# An antibody Fv against a polyhydroxyalkanoic acid system protein

The binder covers a surface made of two helices, an adjoining strand and nearby loops. Aromatic and aliphatic side chains make up much of this patch, with acidic residues along one edge and a lysine on another. The target is a polyhydroxyalkanoic acid system protein from Planctomycetia, and the sequence shown may be a single domain of it.

Target sequence: MIKRYSYQLLTAVADLQTEIYKHTKKPSMPKLLTAVEHSLGKESAKATLSSFMDEALQTYGDSVDDVQSQWNDYELEFSFKAMGMTVSGQLIVADDVVTVNGKIPFALSMFRGKIERTMEDALRKALQ

Starting heavy and light variable domains: VH: QVQLQQSGAEVKKPGSSVKVSCKASGGFFVFDGISWVRQAPGQGLEWMGGIIVLPGTTNYAQKFQGRVTITADESTSTAYMELSSLRSEDTAVYYCAQGFLSPLRLGYWGKGTLVTVSS VL: SYVLTQPPSASGTPGQRVAISCSGSNSNLGGYNIHWYQQLPGAAPKLLIYSNNKRASGVPDRFSGSNSGTSASLAISRLQSEDEADYYCAADDSSRNILVFGGGTKVTVL

Computed backbone of the complex, before any changes:
Amino acid sequence: MIKRYSYQLLTAVADLQTEIYKHTKKPSMPKLLTAVEHSLGKESAKATLSSFMDEALQTYGDSVDDVQSQWNDYELEFSFKAMGMTVSGQLIVADDVVTVNGKIPFALSMFRGKIERTMEDALRKALQ
Amino acid sequence: QVQLQQSGAEVKKPGSSVKVSCKASGGFFVFDGISWVRQAPGQGLEWMGGIIVLPGTTNYAQKFQGRVTITADESTSTAYMELSSLRSEDTAVYYCAQGFLSPLRLGYWGKGTLVTVSS
Amino acid sequence: SYVLTQPPSASGTPGQRVAISCSGSNSNLGGYNIHWYQQLPGAAPKLLIYSNNKRASGVPDRFSGSNSGTSASLAISRLQSEDEADYYCAADDSSRNILVFGGGTKVTVL
Repeated sequence: MIKRYSYQLLTAVADLQTEIYKHTKKPSMPKLLTAVEHSLGKESAKATLSSFMDEALQTYGDSVDDVQSQWNDYELEFSFKAMGMTVSGQLIVADDVVTVNGKIPFALSMFRGKIERTMEDALRKALQ
Repeated sequence: QVQLQQSGAEVKKPGSSVKVSCKASGGFFVFDGISWVRQAPGQGLEWMGGIIVLPGTTNYAQKFQGRVTITADESTSTAYMELSSLRSEDTAVYYCAQGFLSPLRLGYWGKGTLVTVSS
Repeated sequence: SYVLTQPPSASGTPGQRVAISCSGSNSNLGGYNIHWYQQLPGAAPKLLIYSNNKRASGVPDRFSGSNSGTSASLAISRLQSEDEADYYCAADDSSRNILVFGGGTKVTVL
């Protein structure tokens, strides 16, 4: 159901990255894609995630450069600069699931799975 | 808010080793850069080295190369610094400090661990 | 090995401006990001200024930093008694992933 939808989205993202490479001849940035189920409803989940993101900014804002974030309805776009490279992503809040997609530096591609698990665990804790 | 809990004070004899722990909470340890910085009594801060946890990459100040080993254990969110072949001039407070993805910009600091080296 | 030099002490009365210099062992300080740390008596250091001129969270705007390319400076305007501390500059050498501290400056509020 919701988790099955997320797997299909992850597959589609991977296919898109391959297609971009074929047309540009440049390495595509590795993508992160994860989804976390919740039972809060979208209004409460958005409020909870806004507080979570504010705490993250307080915790890490002095450690990264060029932090930007902007809500548009139930979609958060964010970016920051770490290790000289831009990390960016989008968080989409629905009534029963939060989906995150992001781009990470190519140098971290071998750690993609660990990064996705860490982010998933953080979101799951936040959305309890 | 990241918190760093360090192990307690130690008294060591010359020629021995010491291993100081630094347990992190309140953040994403796997993305941490952890540095070790020491301060001898009445002296300034001295960077010893650091680790970026995710890749496990370590860098050491030349002065400590060969004597210091910095490690991290993700399962316990704990970093370690081991200093071998201790001398009396190694008597100092040893701080761990943390930055996101970098051991070079240190936003959070432990309270320090006094290591006394005396015969 | 790269060395950062600071004056050993600086002083001022409440309300004055105090500036602390930080110079490198060569004239290419502009190739580094300079961070400043405050250490209150008996406490662990605290990040005060990062990336030459950015204030860490919770740091009052009377603290400011600069890097001219040959020298870095920390300025404390409207000096207050609570500013009495040791201040360290640090050079962030990201190309070699090493950090170098200056010798520290003791600021006394008269």

Nothing here has been measured, and all structures and effects on binding are computed predictions. Residues are numbered sequentially along each chain rather than by an antibody convention. Binder residues are labelled heavy or light, and each candidate is compared with the parent sequence, the best design up to that point.

## CDR-H3, CDR-H2 and CDR-L3

The first candidate, heavy F100E, is predicted to bind far more weakly. In the parent, heavy Phe100 of CDR-H3 rests against target Tyr60, Ser63, Val64 and Phe80, and its backbone hydrogen bonds to Ser63. With glutamate, no reliable binding arrangement emerges. The likely cause is that an aromatic ring gives way to a charge in largely nonpolar surroundings.

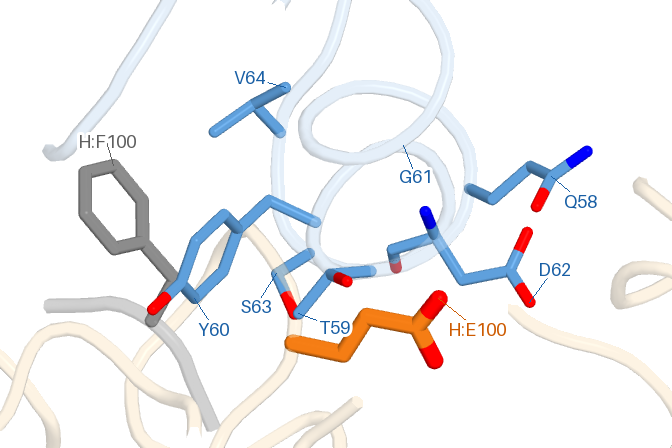
Heavy F100E, laid onto the parent's pose near target Tyr60, Ser63 and Val64, with the old side chain gray, the new one orange and the target's residues blue. The close-ups each come from a single predicted structure, whose polar contacts are dashed; the text counts only contacts that most of the models share.

Heavy L54F leaves the modelled interaction about as strong as before. This CDR-H2 leucine touches target Phe111, Lys114 and Ile115, whereas phenylalanine reaches only the first two. Elsewhere, heavy Phe31 gains contact with target Lys114 and heavy Phe100 loses target Phe80. The site seems to accept either hydrophobic side chain, and leucine stays.

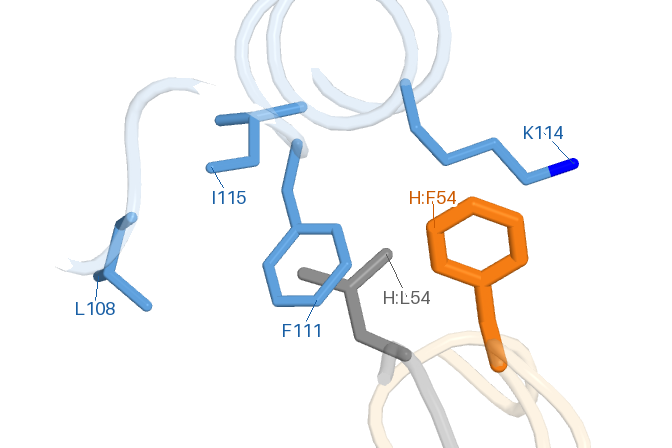
Heavy L54F beside target Leu108, Phe111, Lys114 and Ile115.

Light R96L makes no appreciable difference to predicted binding. Neither arginine nor leucine has a lasting contact with the target from this CDR-L3 position, which probably explains why removing the charge matters so little. The mutation is not kept.

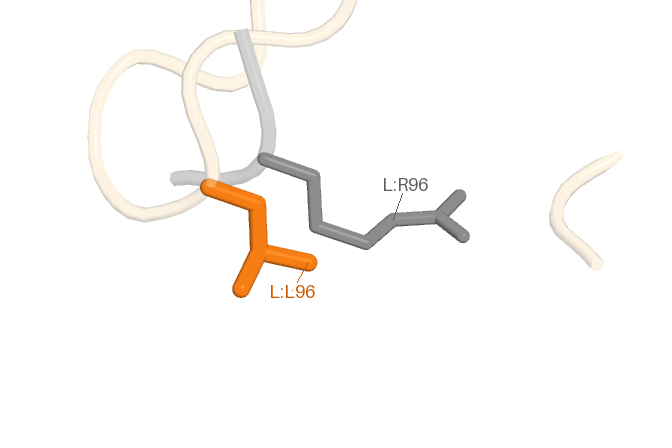
Light R96L, with no target residue close enough to be drawn.

## The two ends of CDR-H3

With heavy Y108L, the modelled interaction gets much stronger. The original tyrosine lies against target Thr59 and hydrogen bonds to its backbone, while leucine makes no steady contact at all. The binder shifts, however. Heavy Asp32 now hydrogen bonds to target Tyr60, and heavy Arg105 meets target Val64. In exchange, heavy Gln1 loses its backbone hydrogen bond to target Thr59, and heavy Phe28 and Phe31 lose their packing on target Tyr60 and Thr118, respectively.

The tyrosine may have held the Fv in a less favorable orientation, although the contacts alone do not account for so large a gain. This candidate becomes the parent sequence.

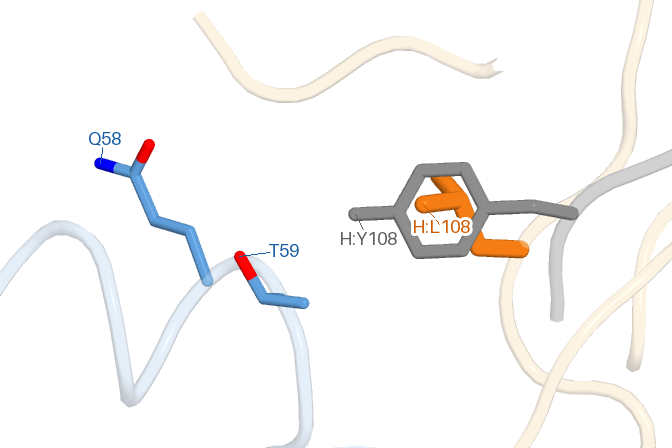
Heavy Y108L near target Gln58 and Thr59.

Next door, heavy G107R is predicted to weaken binding severely. The glycine only grazes target Asp62, and with arginine the complex cannot be modelled with confidence. A positive charge near an aspartate might look attractive, but there may be no room for a long side chain, or the loop may need glycine's backbone flexibility.

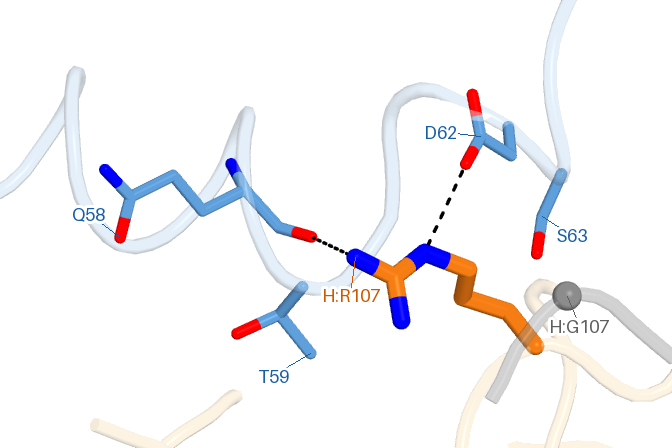
Heavy G107R near target Gln58, Thr59, Asp62 and Ser63.

Predicted binding holds steady with heavy Q98N. Glutamine and the shorter asparagine both just brush target Thr59 and Tyr60, and heavy Asp32 adds some packing against Tyr60. Shortening an amide that is so lightly engaged appears to cost little and offer little, so the parent is retained.

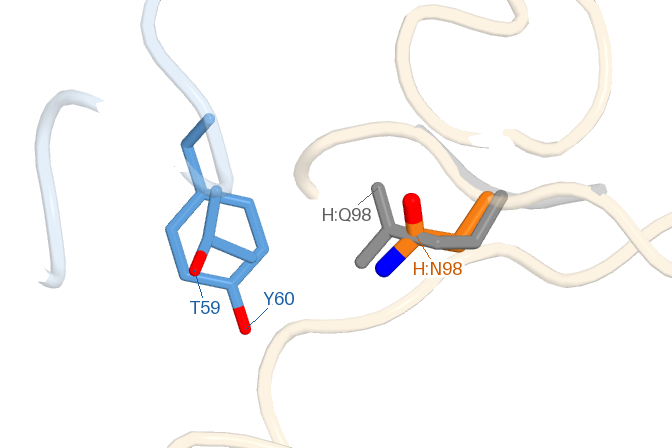
Heavy Q98N beside target Thr59 and Tyr60.

The heavy G99Q candidate is predicted to bind much more weakly. Glycine here makes only glancing contact with target Ser63, yet glutamine leaves the binder without a dependable docking position. Since it directly precedes heavy Phe100, an added side chain could crowd the loop or distort the backbone that presents the ring. A residue can evidently matter while making almost no contact.

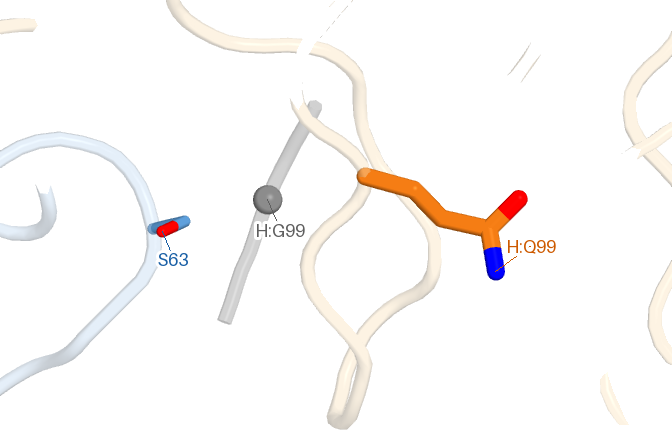
Heavy G99Q, laid onto the parent's pose, beside target Ser63.

## CDR-L3 and the target's N terminus

Light S94T has essentially no effect on predicted affinity. The position lies near the start of the target chain, but neither serine nor threonine engages it consistently. Farther away, light Tyr50 gains a hydrogen bond to target Asp65 while heavy Arg105 loses contact with target Val64. The parent sequence is unchanged.

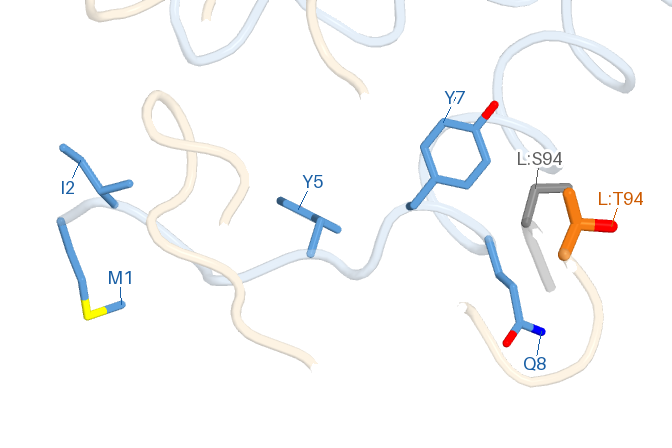
Light S94T near target Met1, Ile2, Tyr5, Tyr7 and Gln8.

For light S95V, the modelled interaction also stays about level. Valine, like the serine it replaces, finds no stable partner on the target, so its extra nonpolar surface presumably goes unused. Serine is retained.

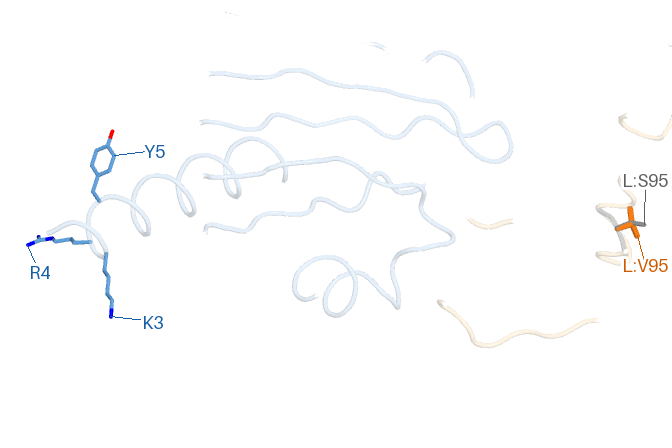
Light S95V near target Lys3, Arg4 and Tyr5.

## The heavy loops across the helices and strand

Heavy V30Q is predicted to weaken binding. In CDR-H1, the valine sits against target Lys114 and Thr118, which glutamine scarcely reaches. Heavy Asp32 gains packing on target Tyr60, and heavy Arg105 loses it on target Val64. A compact, branched hydrophobe probably fits the lysine's hydrocarbon stem and the threonine's methyl group better than a flexible amide does, and valine stays.

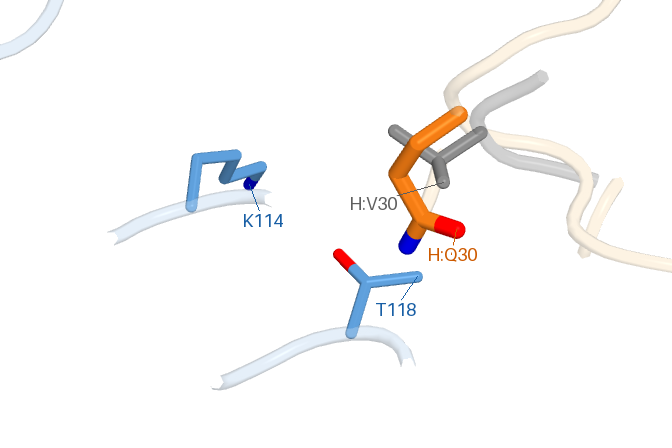
Heavy V30Q beside target Lys114 and Thr118.

The heavy P55M candidate is predicted to bind more tightly. Proline and methionine both contact target Phe111 from CDR-H2, and the new contacts appear in neighboring CDR-H1. Heavy Phe28 returns to target Tyr60, while heavy Phe31 regains target Thr118 and adds Met119. Replacing the rigid proline with a pliable hydrophobe may let the two loops settle more closely against the helices. The parent sequence now carries heavy P55M/Y108L.

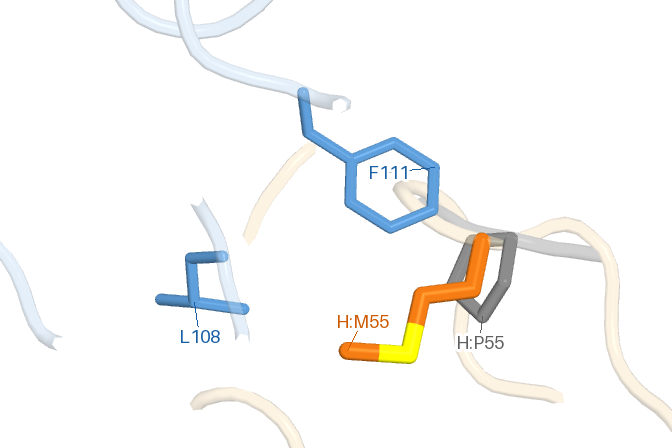
Heavy P55M near target Leu108 and Phe111.

The modelled interaction gets weaker with heavy D32I. Aspartate both touches target Tyr60 and hydrogen bonds to it, but isoleucine can only touch it. Heavy Phe28 also loses its backbone hydrogen bond to Tyr60, and light Leu47 leaves target Asp62. New contacts join heavy Leu101 to target Ala82, heavy Arg105 to the backbone of target Ser63, and light Asn97 to target Tyr7. These apparently fail to make up for the lost polar contacts at Tyr60, and the mutation is dropped.

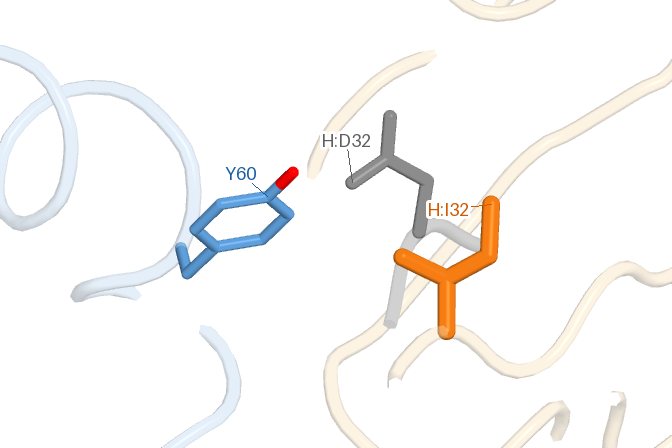
Heavy D32I beside target Tyr60.

Heavy F31S lowers predicted affinity. The phenylalanine covers target Ile115, Thr118 and Met119 on one helix. Serine gives up all of this and hydrogen bonds to target Tyr60 instead. That bond seems a poor trade for the buried nonpolar surface, so phenylalanine remains.

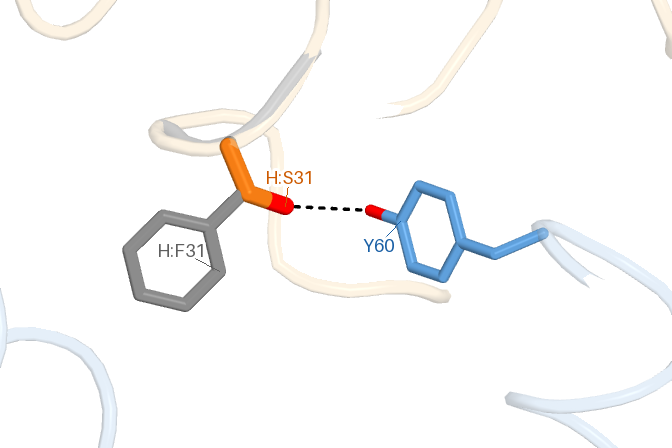
Heavy F31S near target Tyr60, with the parent binder laid onto the new pose.

Heavy F100H is predicted to weaken binding greatly. In the current parent, phenylalanine nestles among target Tyr60, Val64, Phe80 and Ala82, with its backbone hydrogen bonded to Ser63. Histidine lacks that bond and touches only Tyr60 and Ser63. The binder moves, and heavy Leu101 takes over the contacts with target Val64, Phe80 and Ala82. Heavy Phe31 loses target Met119, and heavy Asp32 parts from target Tyr60. Together with the glutamate result, this suggests that the pocket needs a nonpolar occupant and that a smaller, polar ring is no substitute.

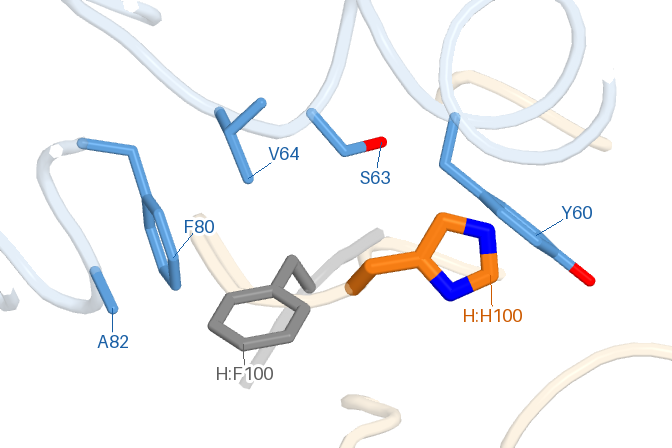
Heavy F100H among target Tyr60, Ser63, Val64, Phe80 and Ala82.

## The interface as a whole

The best design carries heavy P55M/Y108L. It is predicted to bind far more tightly than the starting Fv, and its interface is modelled with confidence.

Final sequence: VH: QVQLQQSGAEVKKPGSSVKVSCKASGGFFVFDGISWVRQAPGQGLEWMGGIIVLMGTTNYAQKFQGRVTITADESTSTAYMELSSLRSEDTAVYYCAQGFLSPLRLGLWGKGTLVTVSS VL: SYVLTQPPSASGTPGQRVAISCSGSNSNLGGYNIHWYQQLPGAAPKLLIYSNNKRASGVPDRFSGSNSGTSASLAISRLQSEDEADYYCAADDSSRNILVFGGGTKVTVL

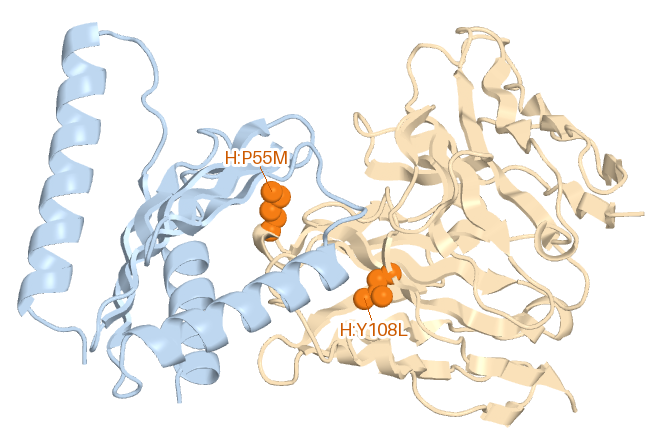
The whole final complex, with the target pale blue, the binder pale orange and the side chains that differ from the start as orange spheres.

The predictions favor a hydrophobic core supplied by the heavy chain. Heavy Phe100 fills the pocket of target Tyr60, Val64, Phe80 and Ala82. Along the helix carrying target Lys114 to Met119, they favor a large nonpolar side chain at heavy 31 and a compact one at heavy 30. Against target Phe111, leucine or phenylalanine serves at heavy 54, and methionine is preferred to proline at heavy 55. Heavy Asp32 provides a hydrogen-bonding partner for target Tyr60.

Other contacts complete the model, although no mutation tests them directly. Heavy Phe28 lies against target Phe52, Tyr60, Thr118 and Ala122. Heavy Glu74 and Arg105 form salt bridges with target Lys114 and Asp65, respectively, and light Ser57 hydrogen bonds to target Asp62.

The predictions argue against polar replacements at heavy 30, 31 and 100, a purely nonpolar side chain at heavy 32, and long side chains in place of heavy Gly99 and Gly107. They show little to gain from the changes tried at light 94 to 96. At heavy 108 they strongly favor leucine over tyrosine, apparently because of how the rest of the binder then sits on the target.